The site on this target, a type II secretion system GspB C-terminal domain-containing protein from unclassified Candidatus Rokubacteria, poses a mixed chemical problem. It offers a strand edge whose backbone needs hydrogen-bond partners, with oily and charged side chains close by. A binder has to cover the oily groups without stranding the polar ones.

Target sequence: MSTEPPAALGEALSNLKLEALVYSEEAPQRMVFINNQRYLEGQTIEGKVLVEKIIEEGAILSYQGRRFLLPVDQRSRLPAESIGSER

Starting design, a 93-residue minibinder: SLSEKARKVLEQIIEMYEEFAENNENLREAMKQVIESMIDMVEEAKKKGEKLPKKLELYFRNPETGKTEKLPIEEEHFEEIKDELREYLKERQ

The predicted pose of the binder on its target:
Amino acid sequence: MSTEPPAALGEALSNLKLEALVYSEEAPQRMVFINNQRYLEGQTIEGKVLVEKIIEEGAILSYQGRRFLLPVDQRSRLPAESIGSER
Amino acid sequence: SLSEKARKVLEQIIEMYEEFAENNENLREAMKQVIESMIDMVEEAKKKGEKLPKKLELYFRNPETGKTEKLPIEEEHFEEIKDELREYLKERQ
């Protein structure tokens, strides 16, 4: 049936950029912005990737039965306190 | 007319927007969409007669550094500032 190679799937998912995330204890208020588009829990990106869960650390995506975390902080570290100072 | 708490929330959002928006056009657009979505969410809850959302935490990612900024906001304050915040965003594009 489908003969798509697995490497192409990984590259398609790597093109997803998490730009912003809104977290709330109330699930309907959670949203994530990926590639300039807003998604709620349960919505799909391009009809392929399910936004399964939104947590403070990022979006848990599901694609073809596999789960991935698309993290909000891709440098894997948080600076001491979020700082809105100038410069 | 804004309460002191609502005015502080408005100032925090504007300060964060100006810090990130001046540095990155994509980040400016993403932050604008997040703020507009939060305002829409509050307006929908009010239209349906539902209780206001309790608290939101906004995370924005700087694509050049990968650094994130977090802004915790109580949604009840958004109700007081929504019209002024919309006006501010329109003036900025």

All structures here are computed, and every verdict on binding comes from a predicted score for the interface, with nothing measured. At the start, the binder's first strand pairs with target E19, L21 and Y23, while its second helix lies against target V22, Q29, M31 and F33. Each candidate makes substitutions in the running best binder and is compared with it.

Q: What does Y59->T do in the binder's first strand?

A: It is predicted to boost binding and becomes the running best. Threonine keeps the backbone hydrogen bond to target L21 and the packing against target V72, giving up tyrosine's packing on L21. Binder A30 also comes to rest against target N36. Side chains branched near the backbone favor strands, which may explain why the smaller residue does better.

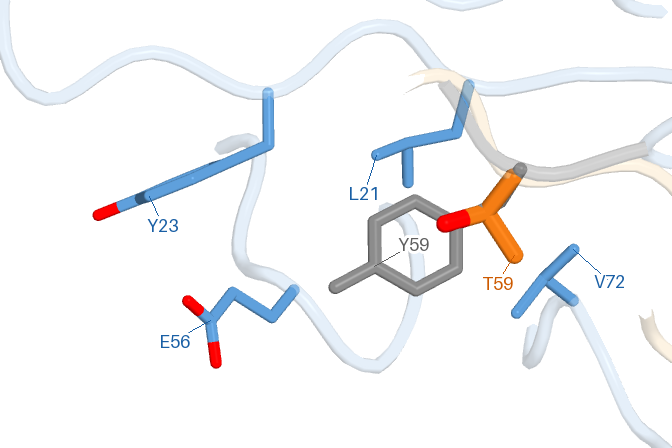
Y59->T beside target L21, Y23, E56 and V72, with the old side chain gray, the new one orange and target residues blue. Each close-up shows one of several predicted models, with close polar atoms joined by dashes; a bond that most other predictions lack is treated as absent in the text.

Q: How does V34->I + M41->F + L58->Q fare?

A: It underperforms badly in silico, and no reliable complex emerges. In the running best, helix residues V34 and M41 lean on target F33 and Q29, while strand residue L58 grazes target A20, L21 and V22. Extra bulk or a polar group in an oily spot could each be responsible.

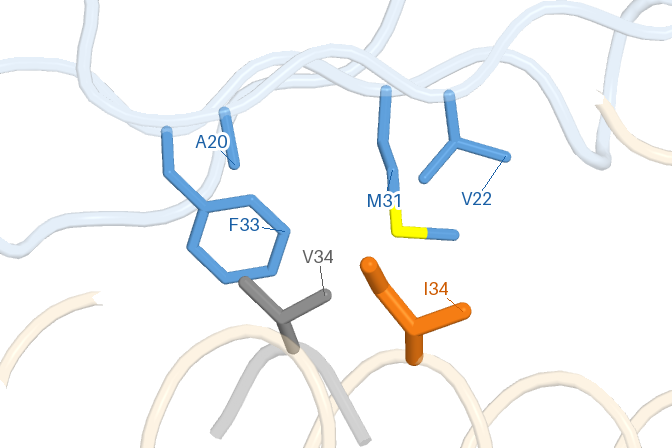
V34->I with target A20, V22, M31 and F33.

Q: What follows from N26->D + T59->D?

A: The modelled interaction gets much weaker, leaving no trustworthy pose. N26 only brushes target N36, whereas T59 belongs to the paired strand and touches target V72. Aspartate is a poor strand former, and both new charges would lie near target glutamates, though neither substitution is tested alone.

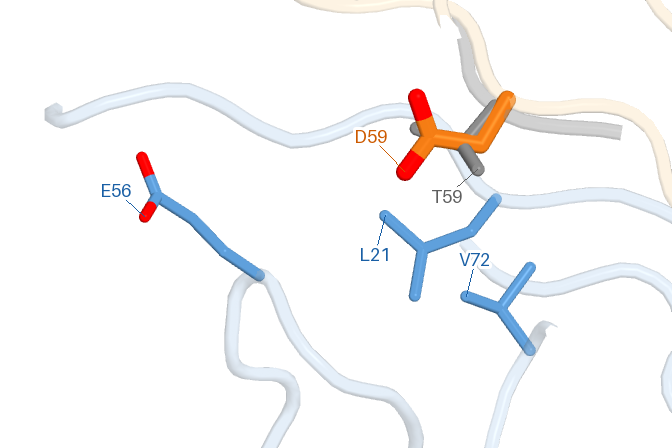
T59->D with target L21, E56 and V72.

Q: What happens with L56->P in the first strand?

A: The candidate is far inferior by the score. Leucine rests on target V22, but proline only skims target V22, Y23, S24 and Q29, and a new contact between binder N26 and target N36 does not compensate. Proline restricts the backbone and lacks an amide hydrogen, so it probably distorts the strand just ahead of the pairing.

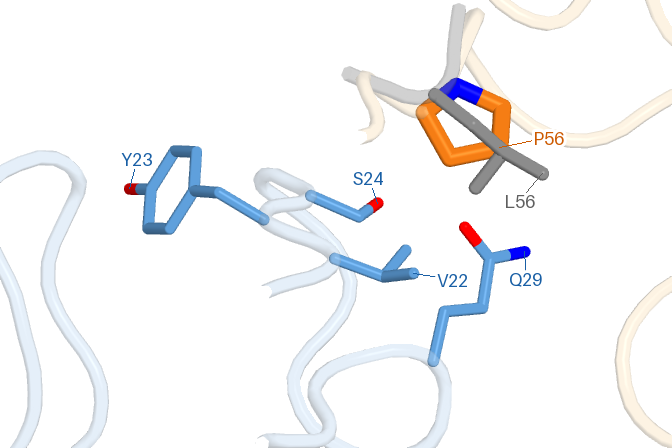
L56->P with target V22, Y23, S24 and Q29.

Q: And L27->V + M31->E, both in the second helix?

A: The pair is predicted to diminish binding sharply, and the binder cannot be placed with confidence. Beforehand, L27 lightly touches target E19 and N36, and binder M31 lightly touches target A20. Such faint contacts explain little; valine's poor fit in helices or a partly buried glutamate may be the cause.

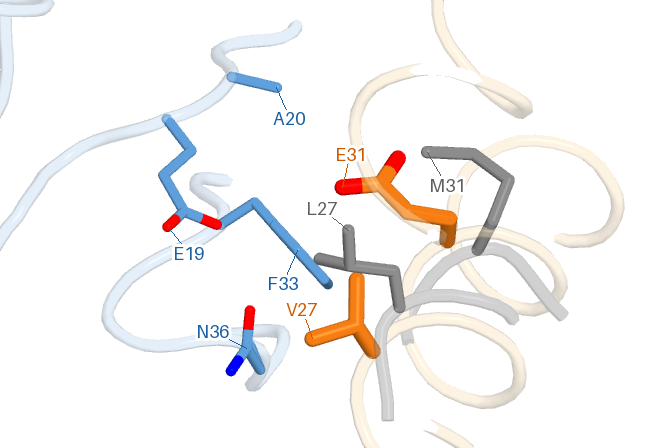
L27->V + M31->E with target E19, A20, F33 and N36.

Q: What comes of F20->Y + S37->G?

A: It underperforms in silico. Position 20, in the first helix, loses its faint contact with target E19. In the second helix, S37 packs against target M31 and hydrogen-bonds to target R38, while glycine retains only a trace of the M31 contact. Binder V34 and R61 gain packing on target A20 and V72, but the missing hydroxyl and a looser helix may outweigh that.

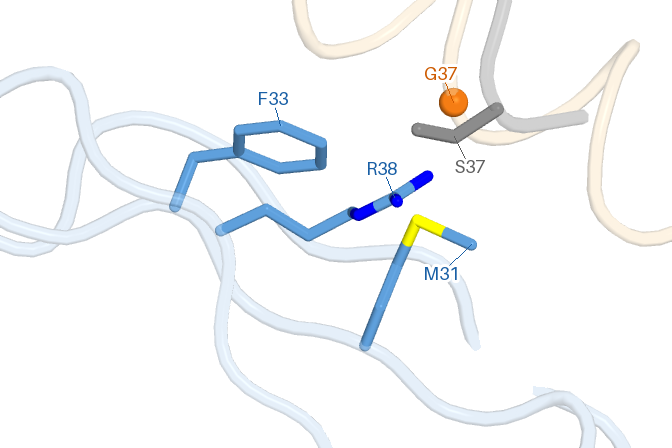
S37->G with target M31, F33 and R38.

Q: How does the second helix respond to N26->H + A30->V + V34->A?

A: The modelled interaction gets stronger, and all three are carried forward. Where asparagine brushes target N36, histidine packs against both N36 and target E19 and hydrogen-bonds to E19. Position 30 shifts its packing from N36 to E19, and A34 still meets target F33. Binder R61 adds packing and a hydrogen bond at target V72. Better coverage of E19 is a plausible reason, but the credit belongs to the set.

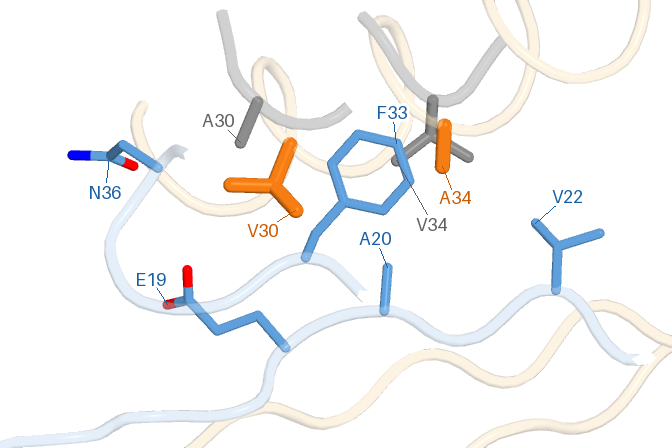
A30->V + V34->A with target E19, A20, V22, F33 and N36.

Q: What is the effect of E57->Q in the paired strand?

A: The score is essentially level, so the running best stands. Glutamine preserves the backbone hydrogen bond to target Y23 and removes a negative charge from beside target E56. That repulsion apparently costs little.

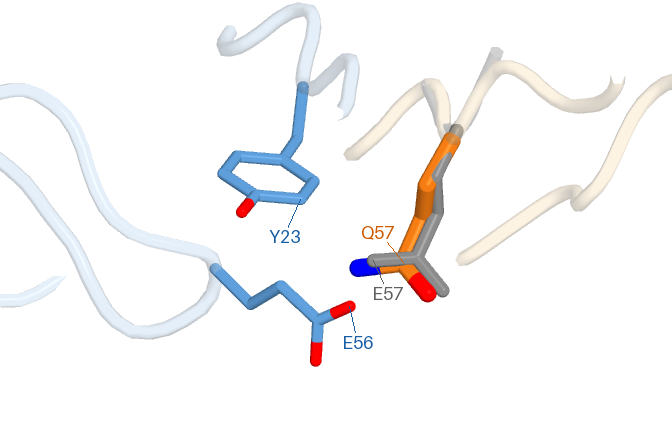
E57->Q with target Y23 and E56.

Q: Where does Q33->V + R61->Y lead?

A: Predicted binding is about unchanged, and neither is kept. In the helix, valine settles against target F33, which glutamine hardly reaches. In the strand, R61 hydrogen-bonds to target Q74 and the backbones of target E19 and V72; tyrosine loses these bonds and lies against target D73, Q74 and R75. Gains and losses may cancel.

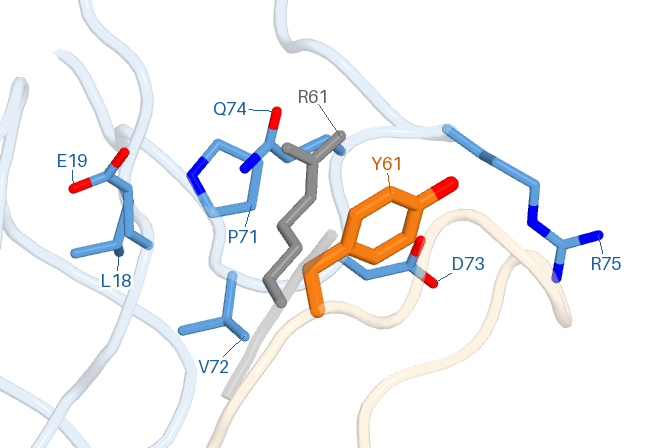
R61->Y with target L18, E19 and the stretch from P71 to R75.

Q: What does H26->K + M38->Q + K51->E do?

A: It is far inferior by the score, with no dependable pose. Each substitution alters a contact: H26 bonds to target E19, M38 packs against target V22, and loop residue K51 forms a salt bridge with target E26. Reversing that charge and making position 38 polar are both plausible liabilities, but their effects cannot be separated.

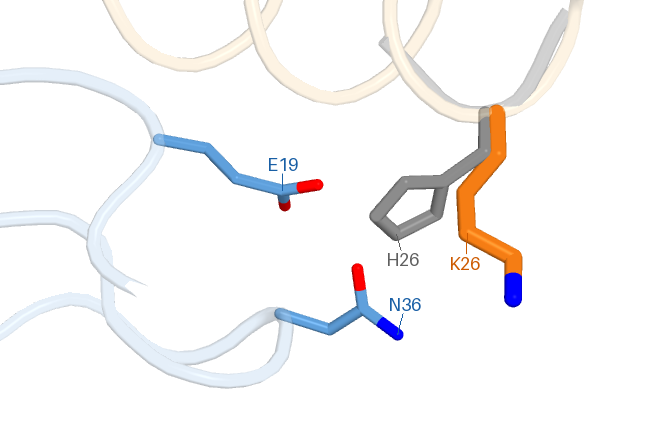
H26->K with target E19 and N36, the variant laid onto the earlier design's pose.

Q: How does R61->K compare?

A: It is predicted to diminish binding. Lysine packs against target D73 and forms a salt bridge with it, but arginine's contacts with target E19, V72 and Q74 disappear, including the backbone pairing. Positive charge alone seems insufficient here.

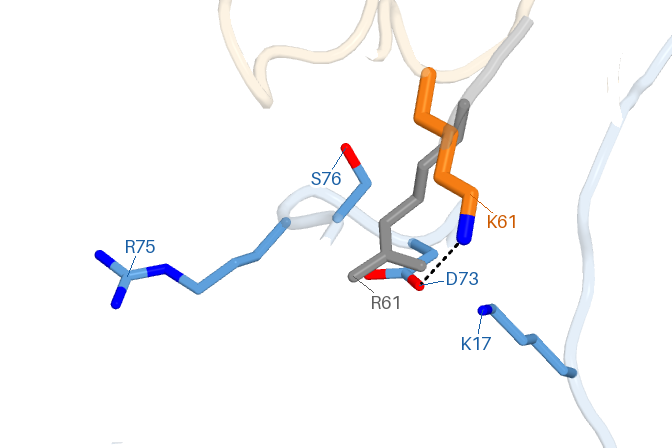
R61->K with target K17, D73, R75 and S76, the old binder laid onto the new pose.

Q: What about K55->R + F60->K + P63->M?

A: The modelled interaction gets weaker. Strand position 55 remains marginal near target S24. F60 sits against target A20 and loop residue P63 against target K17 and E19, but their replacements make only glancing contact. Binder L27 and V30 gain packing, which seemingly cannot offset the looser fit at the end of the strand.

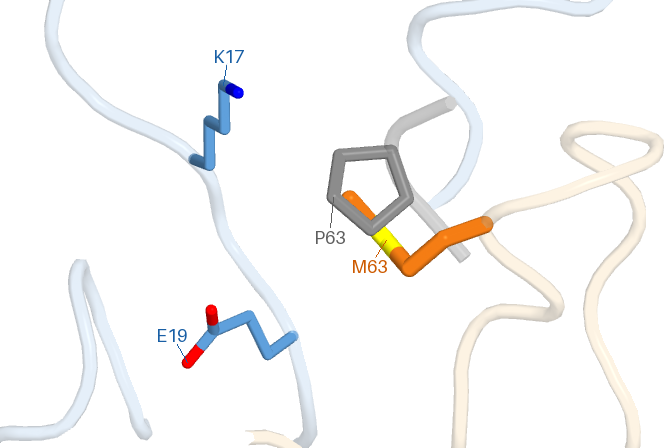
P63->M with target K17 and E19.

Q: What does L27->Q change in the second helix?

A: It performs about equally in silico and is not adopted. Leucine's slight contact with target E19 vanishes, as does the hydrogen bond from binder R61 to the backbone of target V72. Neither appears essential.

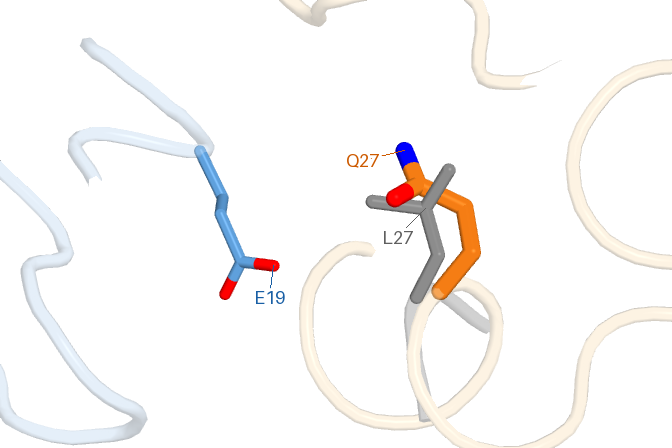
L27->Q with target E19.

Q: What is the result of R61->L?

A: The candidate is inferior by the score. Leucine maintains the backbone pairing with target E19 but loses the side-chain contacts with target E19, V72 and Q74. Binder S37 also loses its bond to target R38. Reaching Q74 may matter, since arginine and tyrosine do so and lysine and leucine do not, although tyrosine comes with a second substitution.

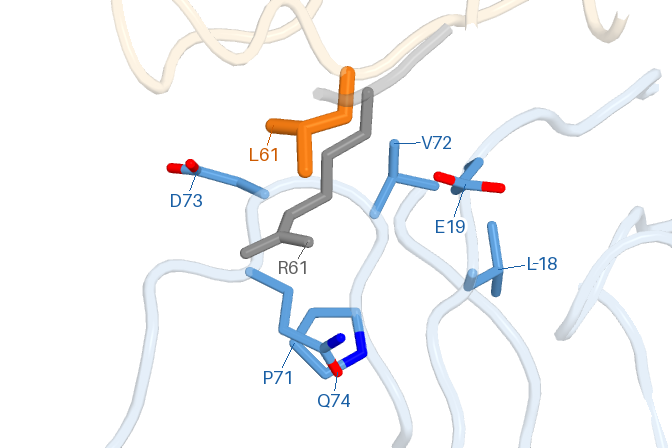
R61->L with target L18, E19 and P71 through Q74.

Q: How does P53->S + T68->M turn out?

A: It underperforms in silico. Loop residue P53 rests on target Q29, whereas serine makes no lasting contact. In the second strand, methionine meets target V72 just as threonine does. Binder V30 and Q33 gain packing on target F33, and binder K54 on target E26, so losing the rigid proline is a possible but unproven cause.

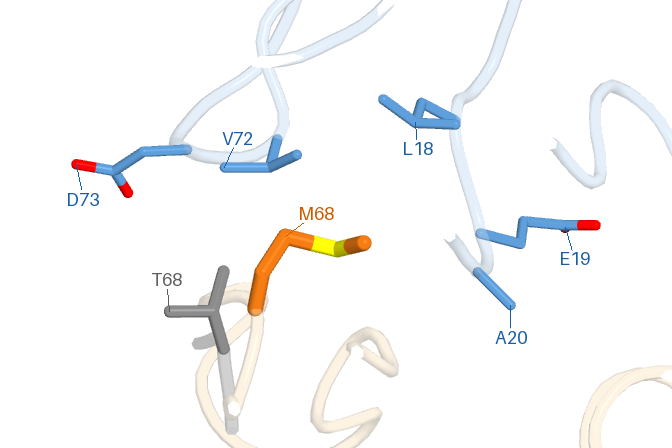
T68->M with target L18, E19, A20, V72 and D73.

Q: What happens with M41->Y + L58->I?

A: The modelled interaction gets much weaker. Methionine, in the helix, spans target Q29 and M31, while tyrosine retains only Q29. Isoleucine, in the strand, packs more firmly on target V22 than leucine does. These modest changes do not explain so large a drop.

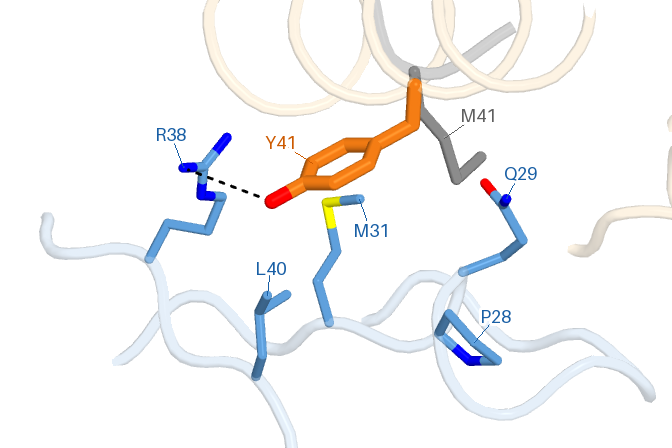
M41->Y with target P28, Q29, M31, R38 and L40.

Q: What follows from L27->M + E57->I?

A: It outperforms the running best in silico and takes its place. Methionine packs against target E19, which leucine only grazes. Isoleucine keeps the backbone bond to target Y23 and adds packing on Y23 and target E56. Binder K70 gains a salt bridge to E56, while R61 loses its bond to the backbone of target V72. Since glutamine at 57 makes no appreciable difference, added packing at either position is a likelier explanation than charge removal alone.

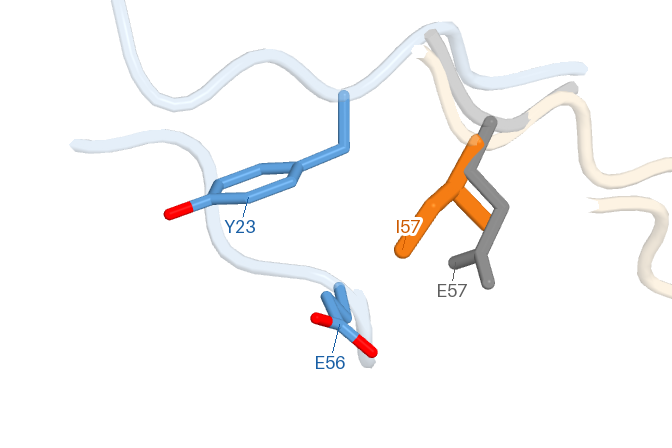
E57->I with target Y23 and E56.

Q: What does N23->E do in the first helix?

A: Predicted binding stays about the same, so the asparagine remains. Neither side chain makes sustained contact with the target, which probably explains the indifference.

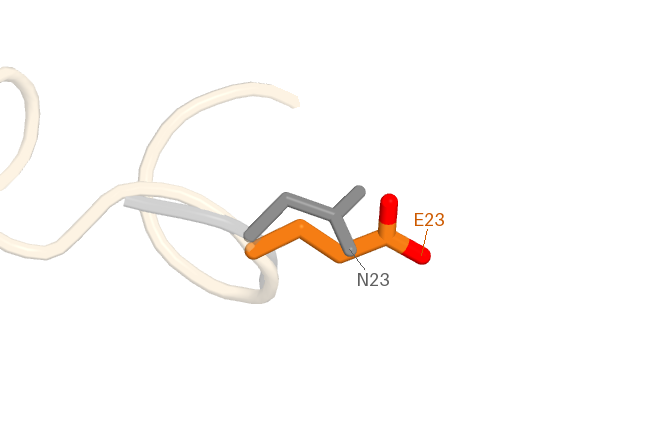
N23->E, with no target residue close enough to be drawn.

The best design overall carries N26->H + L27->M + A30->V + V34->A + E57->I + Y59->T. It is far superior to the start by the score, and its interface is predicted with confidence.

Final sequence: SLSEKARKVLEQIIEMYEEFAENNEHMREVMKQAIESMIDMVEEAKKKGEKLPKKLILTFRNPETGKTEKLPIEEEHFEEIKDELREYLKERQ

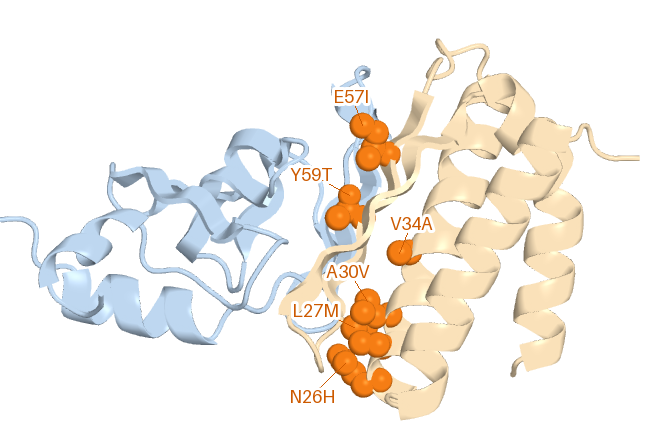
The final complex, with the target pale blue, the binder pale orange and side chains that differ from the start as orange spheres.

The predictions favor a binder strand whose positions 57, 59 and 61 pair with target Y23, L21 and E19. The preferred side chains are a branched hydrophobe at 57, threonine at 59 and arginine at 61 reaching target V72 and Q74, with leucine at 56 and phenylalanine at 60 alongside.

On the helix, the favored combination puts hydrogen-bonding H26 and flexible M27 against target E19, together with V30, small A34 at target F33, S37 at target M31, and methionines at 38 and 41 over target V22, Q29 and M31. Binder P53 meets target Q29, and lysines at 51 and 70 complement target E26 and E56.

The predictions argue against proline at 56 and lysine or leucine at 61. Less certainly, because these appear only in combinations, they disfavor aromatic rings at 41, glycine at 37, polar residues at 38, 58 or 60, and acids at 26, 31, 51 or 59.